# Mutations in a helical minibinder against GrdX

The binder covers a largely helical surface of the GrdX protein from Dethiosulfovibrio. One long target helix presents alternating acidic and hydrophobic side chains, and neighbouring loop and helical residues add small polar groups and an arginine.

Target sequence: MIVVTNNEKTRDSLPMAQWVDGTALDVLDEVESMLRTGYGLVSAPLSANNRLNRSPYRSIILGKQGTWSGDDLELVDKARAFLKSQRIVQDSSADVDYRWIDADLAKTAWDEGMKLGLQRRDPKGAPHE

Starting binder sequence: SEEEIIREYYKQKYEKLKEEAEKKFKEGKYTPKEMAEILQELREKQKSDVLEDLEEYRKRKKQ

Structure prediction before any mutation:
């Protein structure tokens, strides 16, 4: 598994990260690019909870797999359209909360995905294997 | 701190719900994909609730 993120806390707390120096929309663009090379979504790119969607931080977990279908790309496209309609939080005093919440969500999602066997890597529990 | 109290309150609340879902999963009531969707909903709801309370705490602190 690999996390695509614009959040330094997430990048530094997980073993495999694709860094995105940009916005949450830029994270979605990188996710789309990686899906087209054979990755698949492990975590959903959009939350049902709009408070979380307004975060300036986004961390999306991908697994590696073979030939790709169209469903995950459709989910990313819907997430991009929705995110463009949202007012992203810009209050600097709230940024600390959004940053650690995104990182904690990503770590929890990573740990849960590993437990359920959602990684698309061959060896169990060994990220470089 | 108030931040730690808020975080711990919701951690305990959602841990009980997660345990109930894990029990049903062990009983074979969910596929791994369905279980992943349930867990995602629970962790996101937990963090949304934490964030809502933190935002209110920050407002009081600014006043």
């Amino acid at each position: 598994m690999i996390v695509v993120t614009n959040n330094e806390k997430t990048r530094d707390s997980l073993p495999m990260a694709q860094w995105v120096d940009g916005t949450a929309l830029d994270v979605l663009d990188e996710v789309e690019s990686m899906l087209r090379t054979g990755y698949g979504l492990v975590s959903a790119p959009l939350s049902a909870n709009n408070r979380l969607n307004r975060s300036p931080y986004r961390s999306i977990i991908l697994g590696k797999q073979g030939t790709w279908s169209g469903d995950d790309l459709e989910l990313v496209d819907k997430a991009r359209a929705f995110l463009k309609s949202q007012r992203i939080v810009q209050d600097s005093s709230a940024d600390v909360d959004y940053r650690w919440i995104d990182a904690d969500l990503a770590k929890t999602a990573w740990d849960e995905g590993m437990k359920l066997g959602l990684q698309r890597r061959d060896p169990k529990g060994a990220p470089h294997e | 701190s108030e931040e730690e109290i808020i975080r711990e309150y919701y951690k305990q609340k959602y841990e009980k719900l997660k345990e109930e879902a894990e029990k049903k999963f062990k009983e074979g009531k969910y596929t791994p994909k369905e279980m992943a969707e349930i867990l995602q909903e629970l962790r996101e709801k937990q963090k949304s609730d934490v964030l809502e309370d933190l935002e209110e705490y920050r407002k009081r602190k600014k006043q």

The binder has 63 residues and two helices, with the second supplying most of the interface. Nothing here is measured in a laboratory: the structures are modelled, and the effect of each mutation is judged from a computed assessment of the interface. Each mutant is compared with the parent, meaning the best design up to that point.

## 1. Arg43Lys

Arg43Lys is expected to be a much weaker binder and is discarded. In the parent, Arg43 of the second helix lies against target Leu105, Thr108 and Ala109 and forms a salt bridge with target Glu112. With lysine, the complex cannot be modelled reliably. Since the positive charge is retained, the site probably depends on arginine's reach or its broad, flat guanidinium group.

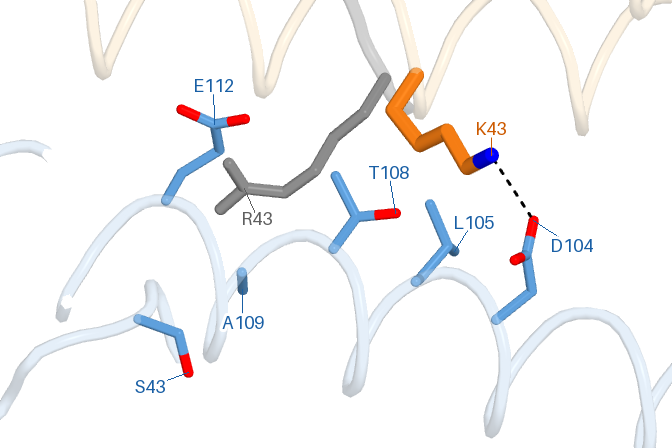
Arg43Lys near target Leu105, Thr108, Ala109 and Glu112, with the old side chain gray, the new one orange and target residues blue. Only one of the repeated predictions is pictured each time, with dashes for its possible hydrogen bonds; the text follows the consensus of the predictions, so the two can differ.

## 2. Arg58Lys

With Arg58Lys, the modelled interaction gets stronger, and this mutant becomes the parent. Near the end of the binder's second helix, lysine keeps the salt bridge that arginine makes with target Asp97. Far away, binder Glu22 gains a salt bridge with target Lys115. That pairing may contribute, but the local contacts do not explain the preference for lysine.

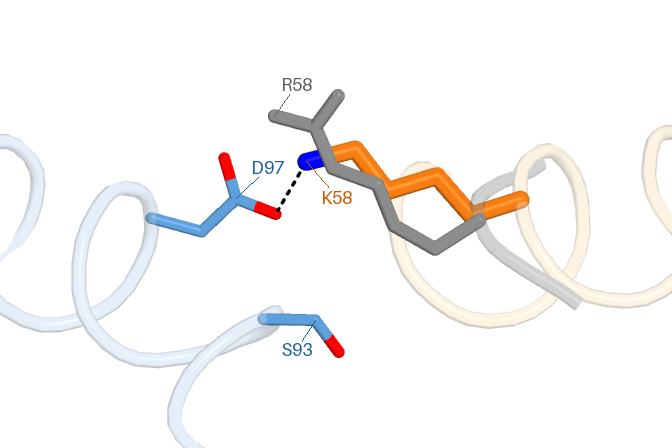
Arg58Lys beside target Ser93 and Asp97.

## 3. Glu44Gln + Leu54Phe

Glu44Gln + Leu54Phe underperforms badly in silico, so the parent stays. Binder Glu44 normally hydrogen bonds to target Ser47 and rests against both that serine and target Leu52, while binder Leu54 only grazes target Asp97. The mutant has no dependable docking position. Neutralising the hydrogen bond acceptor or adding a bulky ring could be responsible, and the two cannot be separated.

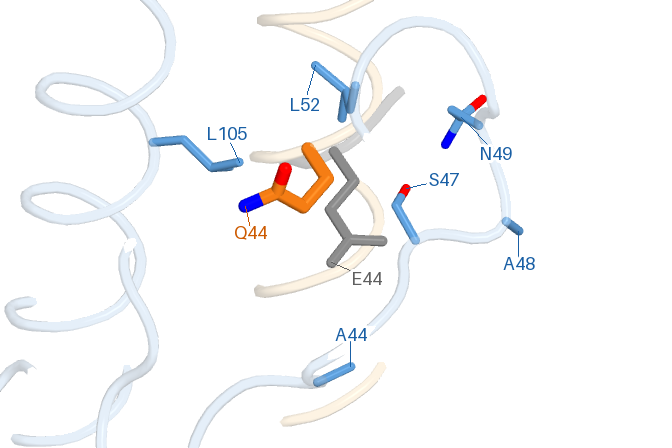
Glu44Gln, with the mutant overlaid on the parent's pose, near target Ser47, Asn49 and Leu52.

## 4. Arg43Tyr + Glu55Thr

Arg43Tyr + Glu55Thr is a poorer predicted binder and is not kept. Binder Tyr43 contacts target Thr108 and hydrogen bonds to target Glu112, but gives up the salt bridge and the contacts with target Leu105 and Ala109. Binder Thr55 loses glutamate's salt bridge to target Arg51 and hydrogen bond to target Tyr98. Binder Glu22 also ends up near the like charge of target Glu112.

Either mutation could account for the decline. The complex still holds a defined arrangement, suggesting that a large, flat hydrogen bond donor can partly replace arginine.

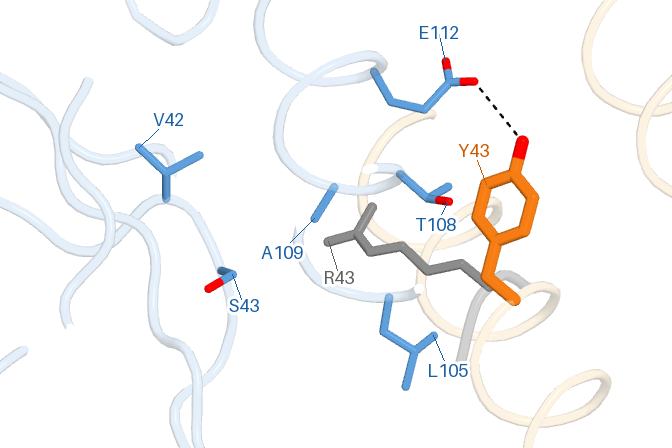
Arg43Tyr among target Leu105, Thr108, Ala109 and Glu112.

## 5. Glu2Gly + Arg7Tyr

Glu2Gly + Arg7Tyr outperforms the parent in silico, and both mutations are carried forward. In the binder's first helix, Arg7 leans on target Trp100, whereas Tyr7 reaches target Ile101 as well. An aromatic ring plausibly suits this hydrophobic patch better than a charged group. Binder position 2 has no lasting target contact before or after, which makes tyrosine the likelier contributor, although neither mutation is tested alone.

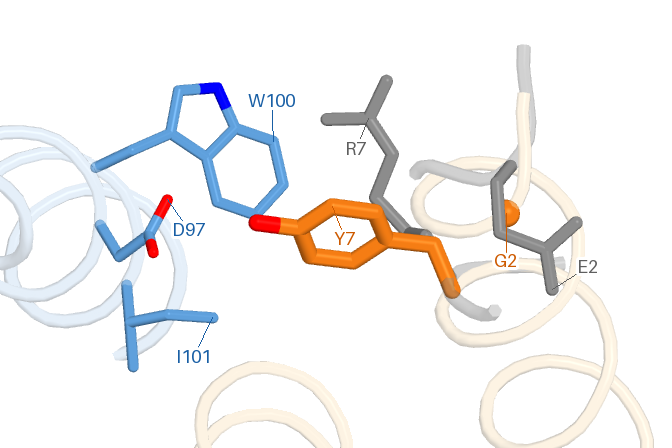
Glu2Gly + Arg7Tyr, with target Asp97, Trp100 and Ile101 drawn.

## 6. Lys18Leu + Lys58Arg

The modelled interaction gets far weaker with Lys18Leu + Lys58Arg, and the pair is dropped. Lys18, in the binder's first helix, lies against target Glu112 and forms a salt bridge with it, despite the nearby positive charge of target Lys115. Binder Lys58 pairs with target Asp97. No trustworthy complex emerges for the mutant. Because the starting design docks with Arg58, losing the charge at position 18 is the more likely cause, though the reversion may add to it.

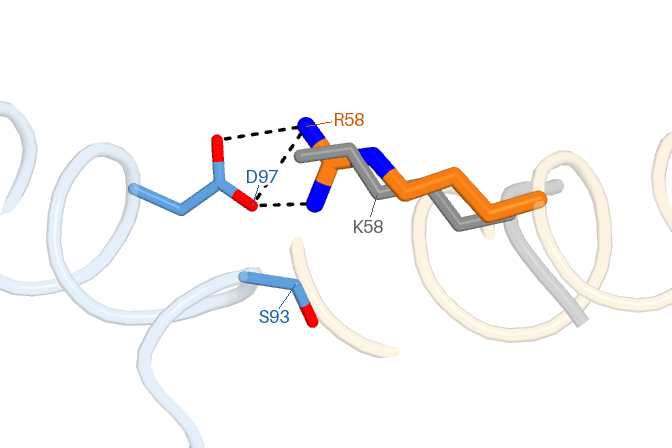
Lys58Arg next to target Ser93 and Asp97.

## 7. Leu51Ile

Leu51Ile is a far poorer predicted binder, leaving the parent unchanged. Leu51 of the binder's second helix nestles among target Arg51, Asp97, Tyr98 and Ile101, and isoleucine touches the same residues. However, binder Glu55 loses its hydrogen bond to target Tyr98. Branching closer to the backbone may disturb the fit, but the contacts only partly explain so large an effect.

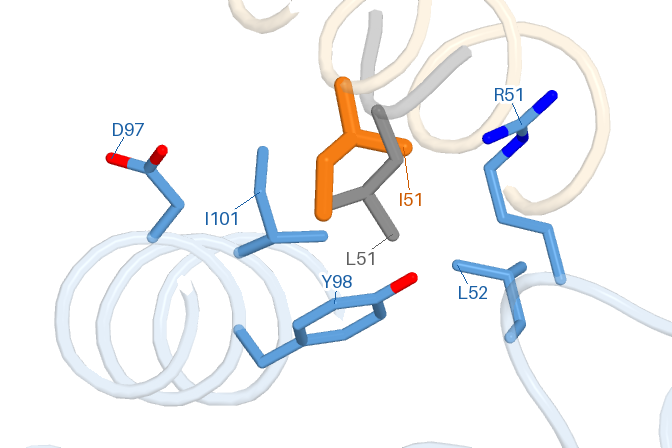
Leu51Ile surrounded by target Arg51, Asp97, Tyr98 and Ile101.

## 8. Leu39Ala

Leu39Ala falls far short of the parent in silico and is set aside. Leu39, early in the binder's second helix, rests on target Glu112, which alanine scarcely reaches. Binder Met35 also loses contact with target Leu116. Leucine's bulk therefore seems to support the packing at this end of the interface, beyond its own direct contact.

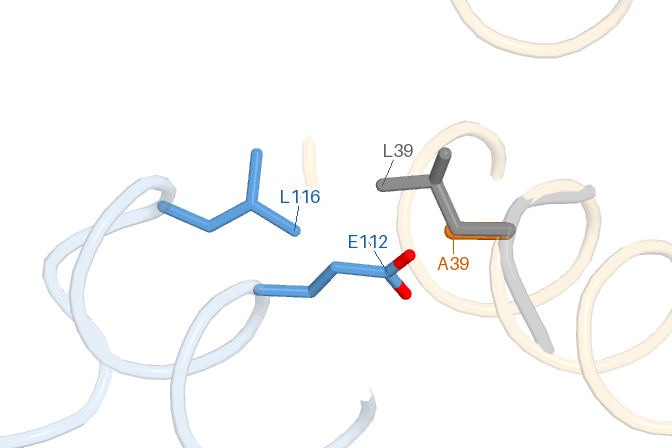
Leu39Ala facing target Glu112 and Leu116.

## 9. Glu52Asp + Glu55Gln

Glu52Asp + Glu55Gln is expected to be a weaker binder and is not adopted. Binder Asp52 forms a salt bridge with target Arg51, which Glu52 simply lies against. Binder Gln55 trades its salt bridge with that arginine for a hydrogen bond and loses the link to target Tyr98. Binder Leu51 also parts from target Asp97.

New hydrogen bonds from binder Lys47 and Ser48 to target Thr108 and Asn49, respectively, do not compensate. Moving the salt bridge appears unhelpful, though neither mutation is isolated.

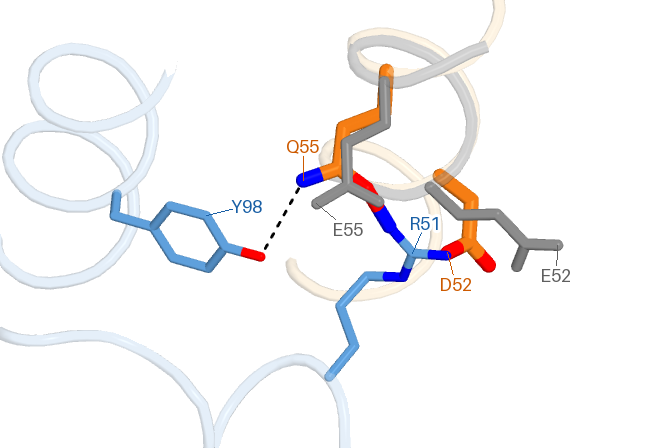
Glu52Asp + Glu55Gln beside target Arg51 and Tyr98.

## 10. Arg43Gly

Arg43Gly makes the modelled interaction much weaker, and arginine stays. Glycine removes the side chain that spans target Leu105, Thr108 and Ala109 and pairs with target Glu112, and the binder's placement becomes uncertain. Glycine may also loosen the helix. Together with the lysine and tyrosine mutants, this suggests that the site needs size, shape and polar bonding in combination.

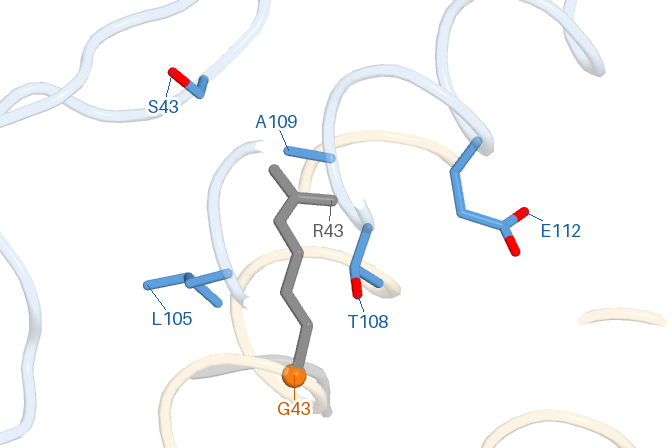
Arg43Gly opposite target Leu105, Thr108, Ala109 and Glu112.

## 11. Ser48Gln

Ser48Gln underperforms in silico and goes no further. Ser48, midway along the binder's second helix, touches Asn49 in a target loop. Glutamine keeps that contact and extends to target Arg51, but binder Leu51 loses touch with target Asp97. The longer side chain may nudge the helix out of its preferred position, offsetting the added contact.

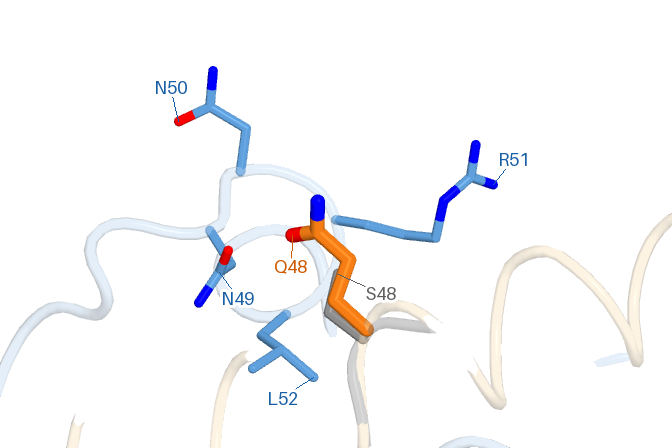
Ser48Gln near target Asn49, Arg51 and Leu52.

## 12. Leu51Met

Leu51Met yields a poorer predicted binder, so leucine is retained. Methionine still meets target Arg51, Asp97 and Tyr98 but misses target Ile101. Binder Glu55 again loses its hydrogen bond to target Tyr98, and binder Lys33 leaves target Trp68, while binder Lys47 gains a hydrogen bond to target Thr108. The penalty is milder than with isoleucine, perhaps because a flexible chain adapts to the site without filling it as leucine does.

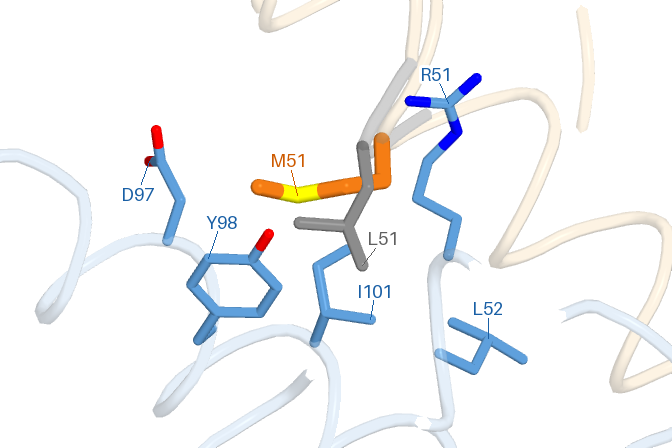
Leu51Met with target Arg51, Asp97, Tyr98 and Ile101.

## 13. Leu51Phe

Leu51Phe is expected to bind far more weakly and is also discarded. Leucine sits among target Arg51, Asp97, Tyr98 and Ile101, but with phenylalanine no convincing complex is obtained. The rigid ring is probably too large for this space. All three replacements are hydrophobic, so the preference for leucine appears to be one of shape.

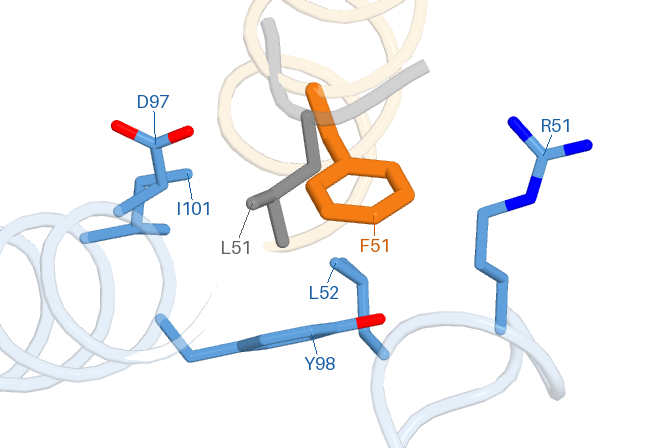
Leu51Phe at the site lined by target Arg51, Asp97, Tyr98 and Ile101.

## 14. Val50Leu

Val50Leu is a much better predicted binder and becomes the parent. Both side chains contact target Ile101 from the binder's second helix. Elsewhere, binder Tyr14 gains a hydrogen bond to target Glu112, and binder Gln40 settles against target Ser43. Leucine reaches farther and favors helices more than valine does, so it may seat the whole binder better, although its own contact partner is unchanged.

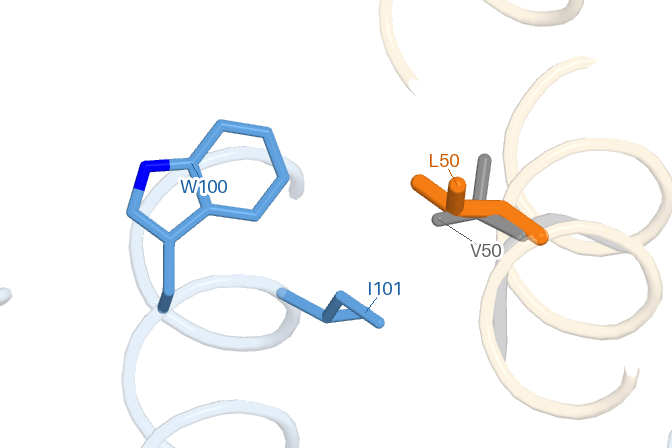
Val50Leu beside target Trp100 and Ile101.

## 15. Leu39Trp

With Leu39Trp, the modelled interaction gets weaker, and the parent is kept. Tryptophan extends leucine's contact with target Glu112 to target Lys115 and Leu116, and binder Leu50 now touches target Trp100. However, binder Tyr14 loses its hydrogen bond to Glu112, binder Lys18 no longer lies against that glutamate, and binder Gln40 leaves target Ser43. The ring seems to displace useful neighbours. Given the alanine result, an intermediate size appears to fit best.

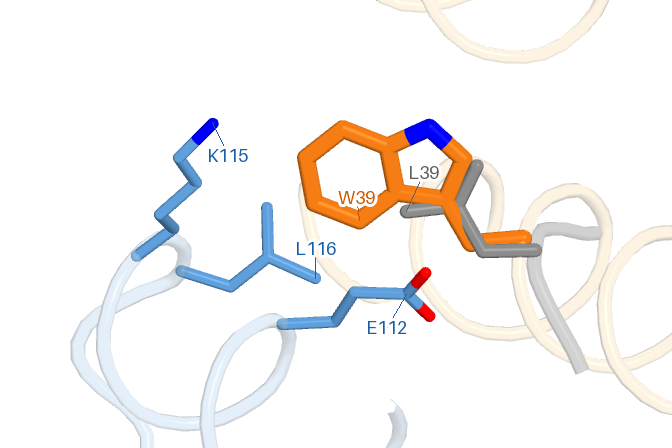
Leu39Trp against target Glu112, Lys115 and Leu116.

## 16. Phe25Ile

Phe25Ile underperforms the parent in silico and is not carried forward. Phe25, late in the binder's first helix, rests against target Leu116, whereas isoleucine makes no persistent target contact. The shorter side chain probably cannot span the gap to this hydrophobic edge.

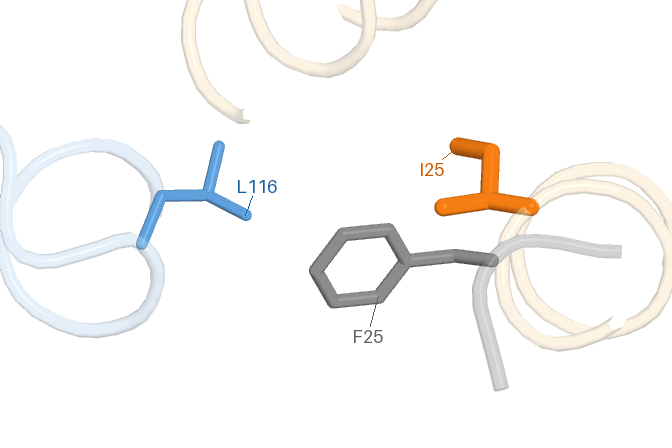
Phe25Ile opposite target Leu116.

## The final design and what GrdX favors

The best design is mutant 14, which carries Glu2Gly + Arg7Tyr + Val50Leu + Arg58Lys. It is expected to be a much stronger binder than the starting design, and its interface is modelled with confidence.

Final binder sequence: SGEEIIYEYYKQKYEKLKEEAEKKFKEGKYTPKEMAEILQELREKQKSDLLEDLEEYKKRKKQ

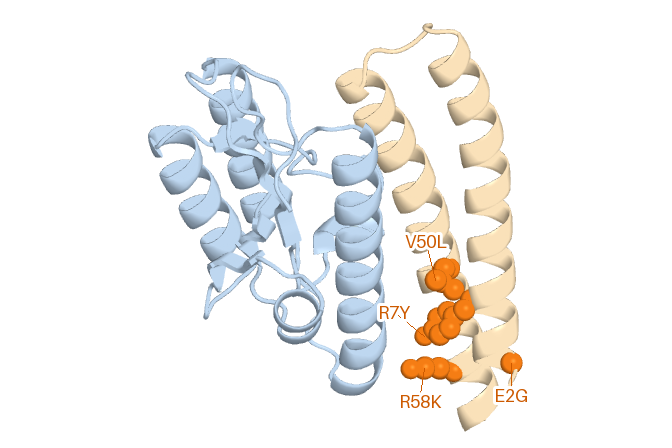
The final complex, with the target pale blue, the binder pale orange and side chains that differ from the start shown as orange spheres.

The predictions favor a binder that surrounds target Glu112 with Arg43, Lys18, Tyr14 and a medium-sized Leu39. They favor leucine at binder positions 50 and 51 against target Ile101, the ring of Phe25 against target Leu116, and probably Tyr7 against target Trp100.

Along the second helix, the favored pattern includes a small Ser48 beside target Asn49 and Lys58 opposite target Asp97. Binder Glu44 at target Ser47 and Glu55 at target Arg51 and Tyr98 look worth keeping, though they change only in paired mutations. Binder Lys47 pairs with target Asp104 but is untested.

The predictions argue against replacing binder Arg43 or Leu51, even with similar residues, against shrinking positions 25 and 39, and against adding bulk at positions 39 and 48. Extra contacts can come at the expense of existing ones, so a side chain's fit appears to matter more than how much of the target it touches.